# Nanobody mutants against the CRISPR protein Csm2

The target was the CRISPR system Cms protein Csm2 from Bacteroidota.

Target sequence: MKQTLEDMLSNGIKDLSALEDLGKDLKEIKTTQIRKFFGSMRQIQADFGNRSGEIIMLEPRLAYAKGKAKKESQPGLDKLYKSLSPLIKKIDNDKAKFDSFVRIVEAIVAYHKYYGGQE

Starting nanobody, numbered sequentially along the chain: QVQLVESGGGLVQAGASLRLSCAASGSIFSNRFNVMGWYRQAPGKQRELVAAILPIKGKTNYADSVKGRFTISRDRAKNMVYLQMNSLKPEDTAVYYCNFIRFSGGGEEDSWGQGTQVTVSS

Here is the predicted structure of the unmutated complex.
Amino acid sequence: MKQTLEDMLSNGIKDLSALEDLGKDLKEIKTTQIRKFFGSMRQIQADFGNRSGEIIMLEPRLAYAKGKAKKESQPGLDKLYKSLSPLIKKIDNDKAKFDSFVRIVEAIVAYHKYYGGQE
Amino acid sequence: QVQLVESGGGLVQAGASLRLSCAASGSIFSNRFNVMGWYRQAPGKQRELVAAILPIKGKTNYADSVKGRFTISRDRAKNMVYLQMNSLKPEDTAVYYCNFIRFSGGGEEDSWGQGTQVTVSS
């Protein structure tokens, strides 16, 4: 029915409904928490040739953000972690997969904002 | 950085209508994940979402407190987003802000306007 995130990673985003649902379910996450993760991803994207080896480190950064967050934000960050961590492991330094991962995260951030996620 | 300018605020009586406009210096239709929104902040309260739109898809979302009274829309030719506010109540009194999140290959841009005051008297 809905496209899986793993399929989006390999084949591109063809259906936004799963990303919309995820963004809506994450409304207790604050923008600052998402921006820290997004900033790490953007740094790798900006210099992919030299920094693609850092992609795997996005996973512990997300786990750290979860562990450091206030109790109210932990369920949302846990859901984000469980959704994204399998994808990070599958990128395997592939530029096309990393670019798809960036678009997946962008869609999640957009829908989080669209549904009125916390500032 | 995209500049946003709100207009259309003012003082009105309860039951009246107002239309807010948001002009953007860069295309709001540049990426399918771009999000435009109207937020409001009343004295002593946190800023809250009023309405959001995905400009390319045209999909809209509203806070429960404004559903059926407010309509967010966009105009591609004018690169504008609007908030039509009908049946205004004193509880709608706030500074209204336009917000634009734009995604590009080099980063995310989260822009806010300066705000426009809406005051609804009883």

All structures and changes in binding described here were computed, and none was measured.

## Phenylalanine 33 to tyrosine and glutamate 108 to aspartate

Binder Phe33, in CDR1, lay against target Leu16 and Ala107, while Glu108, in CDR3, formed a salt bridge with target Arg35 and touched Phe38. Predicted binding was far weaker than for the starting design. The mutant could not be placed reliably on the target. An added hydroxyl may have suited the nonpolar patch poorly, but the two changes could not be separated.

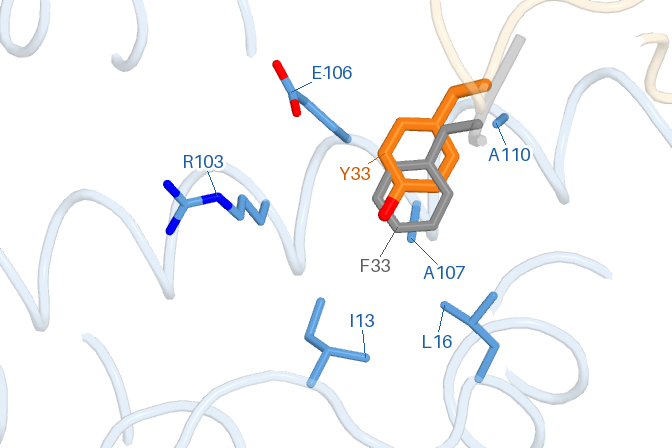
Phenylalanine 33 to tyrosine near target Leu16 and Ala107, with the old side chain gray, the new one orange and target residues blue. Each close-up shows one of several predicted models, with close polar atoms joined by dashes; the description keeps to bonds found in a majority of the models.

## Phenylalanine 103 to leucine and glycine 105 to threonine

In CDR3, Phe103 rested on target Phe38, Glu106, Val109 and Ala110, and Gly105 only grazed target Arg42 and Gln45. This mutant underperformed the starting design in silico. Its binding geometry was uncertain; either the loss of aromatic surface or a stiffer loop could have been responsible.

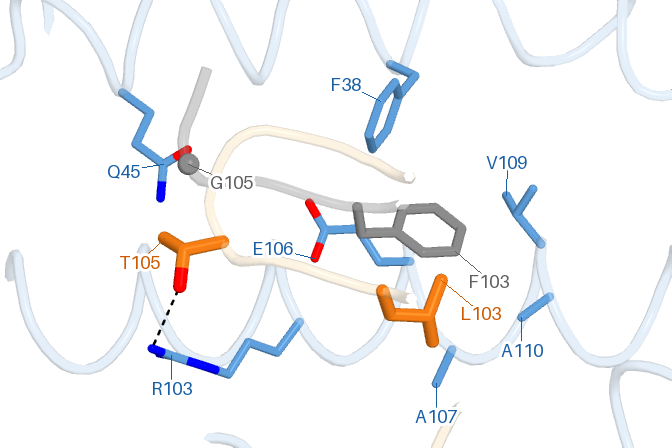
Phenylalanine 103 to leucine and glycine 105 to threonine, with target Phe38, Gln45, Glu106 and Val109.

## Asparagine 99 to glutamate and phenylalanine 103 to lysine

Asn99, in CDR3, made marginal contact with target Lys113, and Phe103 covered the patch around target Phe38 and Val109. Together, the changes were predicted to be harmful. No dependable complex emerged. Placing a charge on a largely nonpolar surface was a plausible cost, although Glu99 may also have contributed.

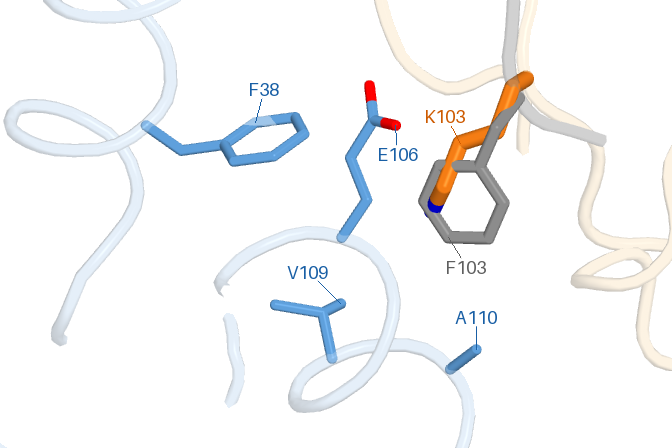
Phenylalanine 103 to lysine, with target Phe38, Glu106, Val109 and Ala110.

## Glycine 107 to aspartate

Gly107, in CDR3, just brushed target Arg42. The mutant underperformed in silico and had no well-defined placement. Although aspartate can pair with arginine, the loop may have needed the backbone freedom of glycine.

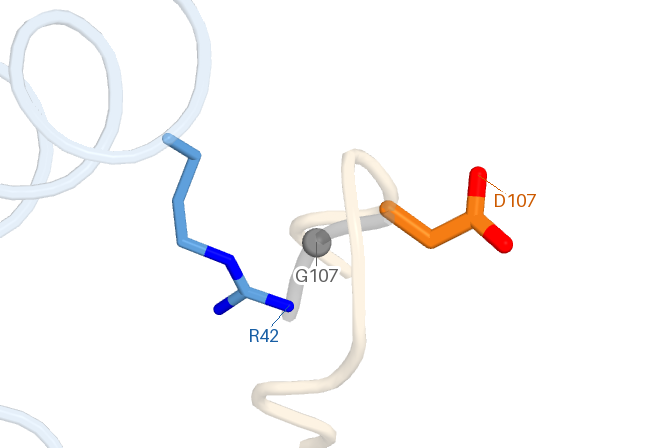
Glycine 107 to aspartate, beside target Arg42.

## Isoleucine 56 to leucine and glutamate 108 to isoleucine

Ile56, in CDR2, had no persistent contact with the target, whereas Glu108 paired with target Arg35 and leaned on Phe38. Predicted binding was stronger, and the mutant replaced the starting design as the running best. Leu56 stayed off the target, while Ile108 gave up the salt bridge and packed against target Phe38 and Val109. Nonpolar packing may have been worth more than an exposed ion pair, though neither change was tested alone.

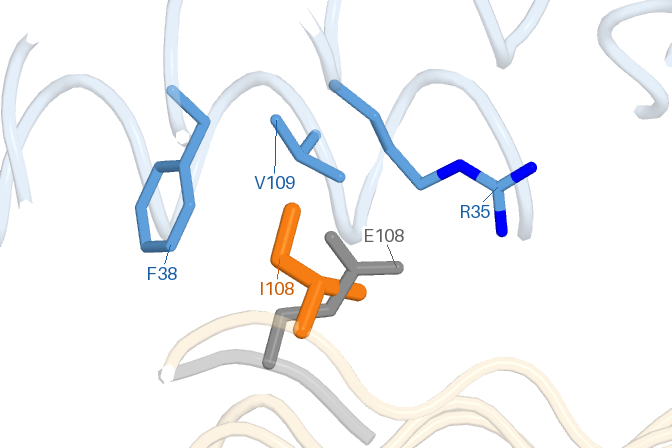
Glutamate 108 to isoleucine, with target Arg35, Phe38 and Val109.

## Asparagine 61 to aspartate

Asn61, in CDR2, touched target Tyr114 and Tyr115 and made two hydrogen bonds to Tyr114, one from its own backbone and one to the target's backbone. The change was predicted to be harmful. Asp61 kept the packing and the first bond but lost the second, probably because a carboxylate cannot donate a hydrogen bond to a backbone carbonyl. A new bond between binder Asn99 and target Lys113 evidently did not compensate.

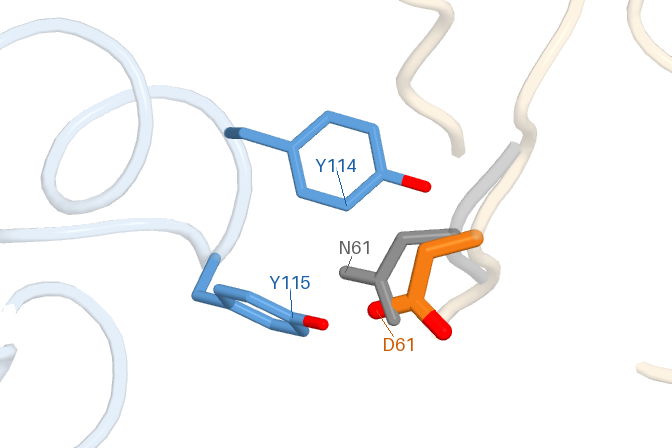
Asparagine 61 to aspartate, with target Tyr114 and Tyr115.

## Alanine 52 to tyrosine and lysine 59 to tyrosine

Both CDR2 residues contacted target Tyr114, and Lys59 also formed a salt bridge with target Glu20. The mutant underperformed the running best by a wide margin in silico, and no reliable complex was obtained. A ring in place of alanine may have crowded Tyr114, and tyrosine at 59 could not preserve the charge pair; their shares of the loss were unresolved.

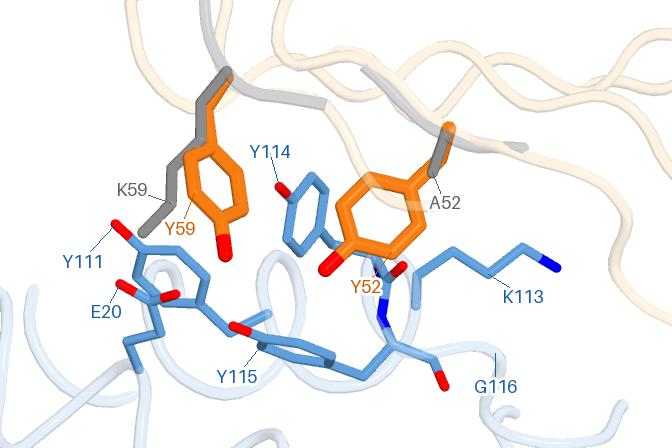
Alanine 52 to tyrosine and lysine 59 to tyrosine, laid onto the earlier design's pose, with target Glu20 and Tyr114.

## Phenylalanine 103 to tryptophan

In the running best, Phe103 lay on target Glu106, Val109 and Ala110. Predicted binding was weaker with tryptophan. The larger ring kept these contacts and also reached target Phe38, so the contacts did not explain the loss. The indole may have fitted the site less comfortably.

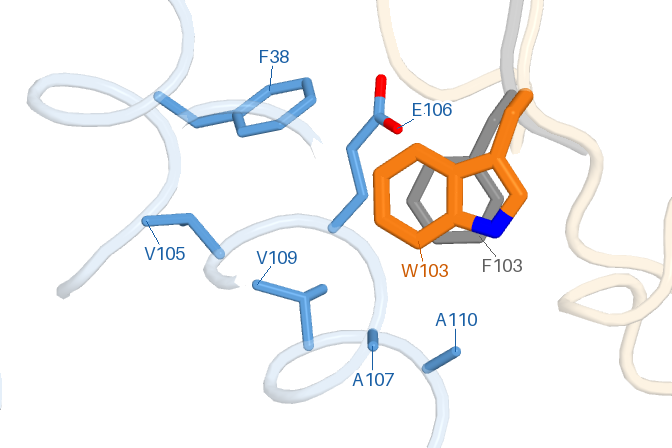
Phenylalanine 103 to tryptophan, with target Phe38, Glu106, Val109 and Ala110.

## Phenylalanine 33 to methionine

Binder Phe33 still contacted target Leu16 and Ala107. The change was predicted to be helpful and was carried into the running best. Met33 retained both partners and added target Ala110 and Tyr111, suggesting that a flexible nonpolar chain followed this helical surface better than a rigid ring. Binder Arg32 also settled against target Leu16, while Ile108 lost touch with target Val109.

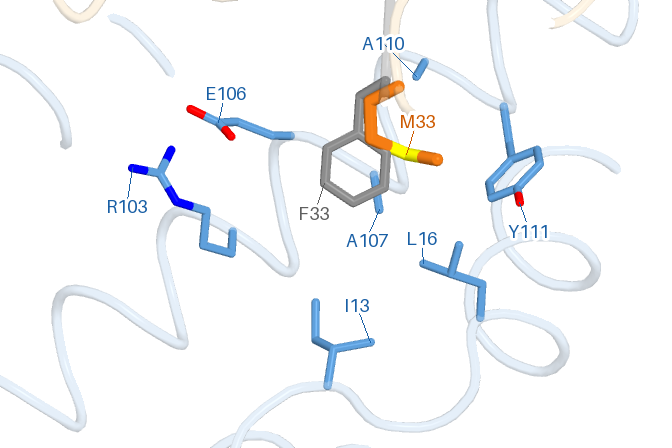
Phenylalanine 33 to methionine, with target Leu16, Ala107, Ala110 and Tyr111.

## Isoleucine 101 to phenylalanine

Ile101, in CDR3, packed only against target Lys113. This mutant far outperformed the running best in silico and took its place. Phe101 spanned target Arg35, Val109, Ala110 and Lys113, probably covering both the small nonpolar residues and the aliphatic stems of the basic ones. Binder Val35 gained contact with Lys113 as well. Some packing was given up, by binder Tyr39 on Lys113, Phe103 on Ala110 and Asp110 on Arg35.

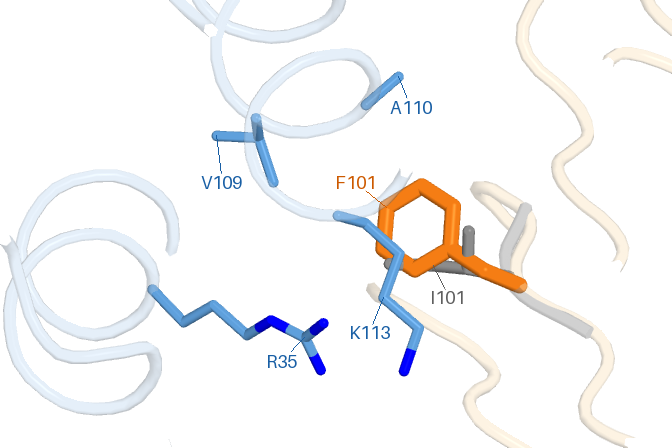
Isoleucine 101 to phenylalanine, with target Arg35, Val109, Ala110 and Lys113.

## Phenylalanine 103 to tyrosine

Binder Phe103 now sat against target Phe38, Glu106 and Val109. Adding a hydroxyl was predicted to be harmful. Tyr103 kept Glu106 and Val109 but exchanged Phe38 for target Met41 and Val105. Binder Phe101 and Ile108 both lost their packing on target Arg35, and binder Val35 left target Lys113. As with tryptophan, a larger ring seemed to fit less well, here perhaps displacing its neighbors.

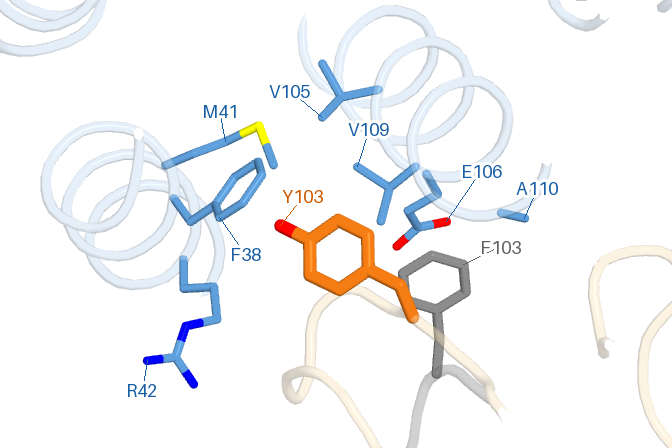
Phenylalanine 103 to tyrosine, with target Phe38, Met41, Val105, Glu106 and Val109.

## Phenylalanine 29 to serine

Phe29, in CDR1, made no lasting contact with the target. Predicted binding was much weaker with serine, which also stayed clear of it. Binder Arg32 left target Leu16 and formed a salt bridge with Glu106, close to the like charge of target Arg42, while binder Lys57 came to rest on Leu16. The hydrogen bond from binder Tyr39 to target Lys113 disappeared, as did Phe101 packing on target Arg35. These shifts suggested that Phe29 supported the shape of CDR1.

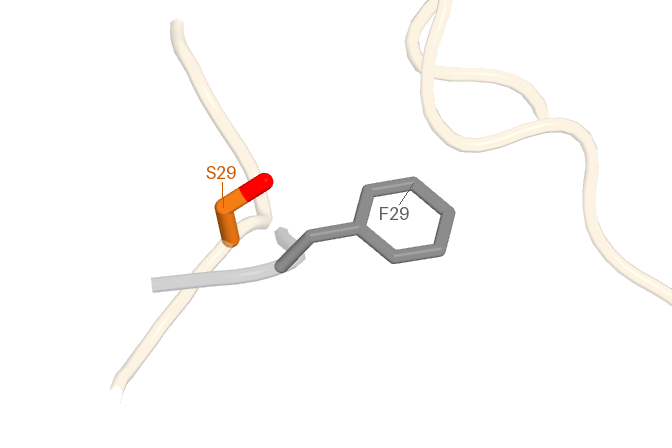
Phenylalanine 29 to serine, with the old binder laid onto the new pose and no target residue near enough to be drawn.

## Leucine 54 to tyrosine

Leu54, in CDR2, lay against target Tyr114. The mutant underperformed markedly in silico. Tyr54 touched target Tyr111 as well as Tyr114, but binder Arg32 lost target Leu16 and binder Tyr39 lost its hydrogen bond to target Lys113. The bulkier side chain may have wedged the surfaces out of alignment.

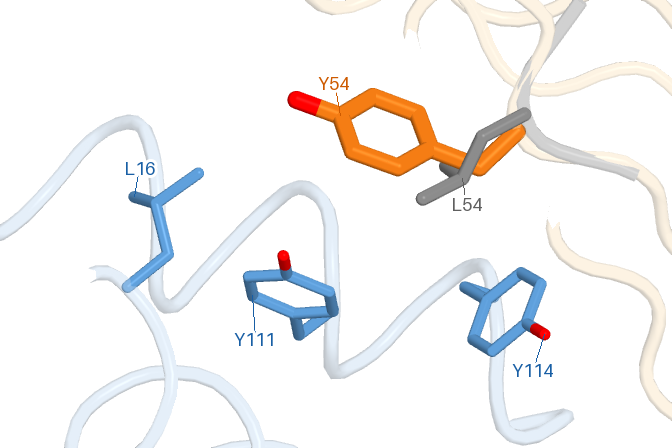
Leucine 54 to tyrosine, with target Leu16, Tyr111 and Tyr114.

## Threonine 60 to valine

Thr60, in CDR2, hydrogen-bonded to target Tyr114 through its backbone. The change was predicted to be harmless but offered no gain, and it was not retained. Val60 made the same bond, as expected for a similarly shaped residue at a position where the main chain did the work.

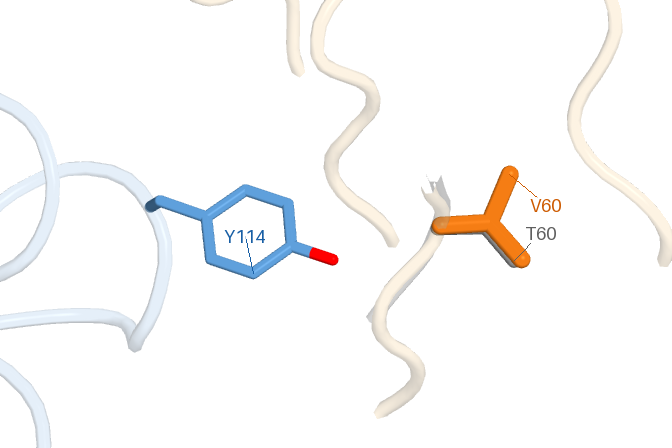
Threonine 60 to valine, beside target Tyr114.

## Alanine 52 to serine and phenylalanine 101 to leucine

Binder Ala52 touched target Tyr114, and Phe101 covered target Arg35, Val109, Ala110 and Lys113. Predicted binding was essentially unchanged, so the running best stood. Ser52 kept its packing and added a hydrogen bond to the Tyr114 backbone, whereas Leu101 reached only Lys113. Binder Phe103 regained target Ala110 and the Gly105 backbone bonded to target Arg42, but binder Val35 and Tyr39 lost their interactions with Lys113. Gains and losses may have canceled, although neither change was isolated.

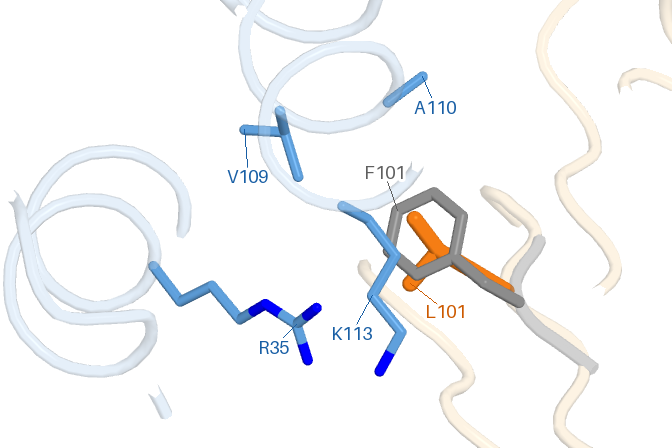
Phenylalanine 101 to leucine, with target Arg35, Val109, Ala110 and Lys113.

## Valine 35 to arginine

Binder Val35, in CDR1, nestled against target Ala110, Lys113 and Tyr114. The change was predicted to be severely harmful, and the mutant had no trustworthy placement. A long, positive side chain was probably difficult to bury in this compact site beside Lys113.

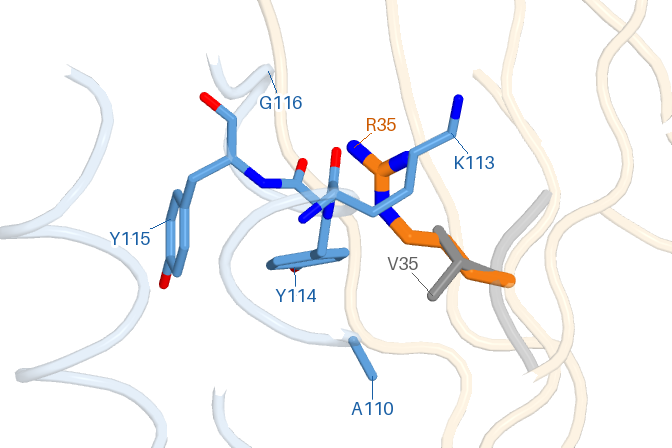
Valine 35 to arginine, laid onto the earlier design's pose, with target Ala110, Lys113 and Tyr114.

## Final design and preferences of the target

The best design overall carried four changes: phenylalanine 33 to methionine, isoleucine 56 to leucine, isoleucine 101 to phenylalanine and glutamate 108 to isoleucine. Its predicted binding was far stronger than that of the starting nanobody, and its interface was modeled with confidence.

Final sequence: QVQLVESGGGLVQAGASLRLSCAASGSIFSNRMNVMGWYRQAPGKQRELVAAILPLKGKTNYADSVKGRFTISRDRAKNMVYLQMNSLKPEDTAVYYCNFFRFSGGGIEDSWGQGTQVTVSS

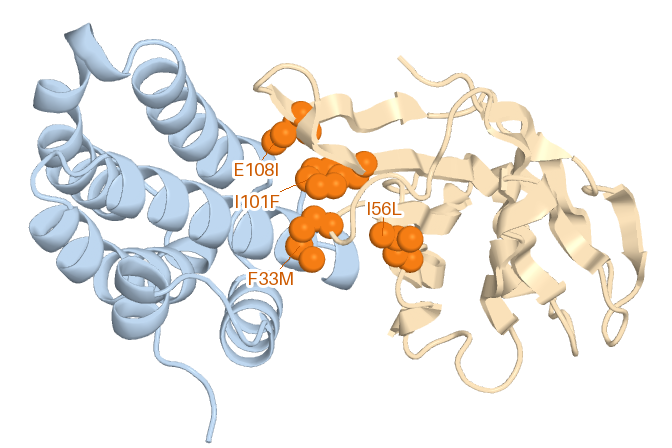
The final complex, with the target pale blue, the binder pale orange and side chains that differ from the start as orange spheres.

The predictions favored closely fitted nonpolar side chains along the target helix from Glu106 to Tyr115 and on neighboring Leu16, Arg35 and Phe38. In the binder, that meant flexible methionine at 33, compact residues at 35 and 54, and phenylalanine at 103. Phenylalanine at 101 gave the largest gain, though leucine there held level when paired with Ser52. Isoleucine at 108 was favored in combination with Leu56.

Polar contacts complemented this packing. The favored design had hydrogen bonds to target Tyr114 from binder Asn61 and the backbone at 60, and to target Lys113 from binder Tyr39 and Asn99. Binder Lys59 paired with target Glu20, and binder Asp110 with target Arg35 and Lys113.

The predictions disfavored larger rings at binder positions 54 and 103, arginine at 35, aspartate at 61 or 107, and the paired tyrosines at 52 and 59. They also favored keeping binder Phe29, which appeared to support the interface without being part of it.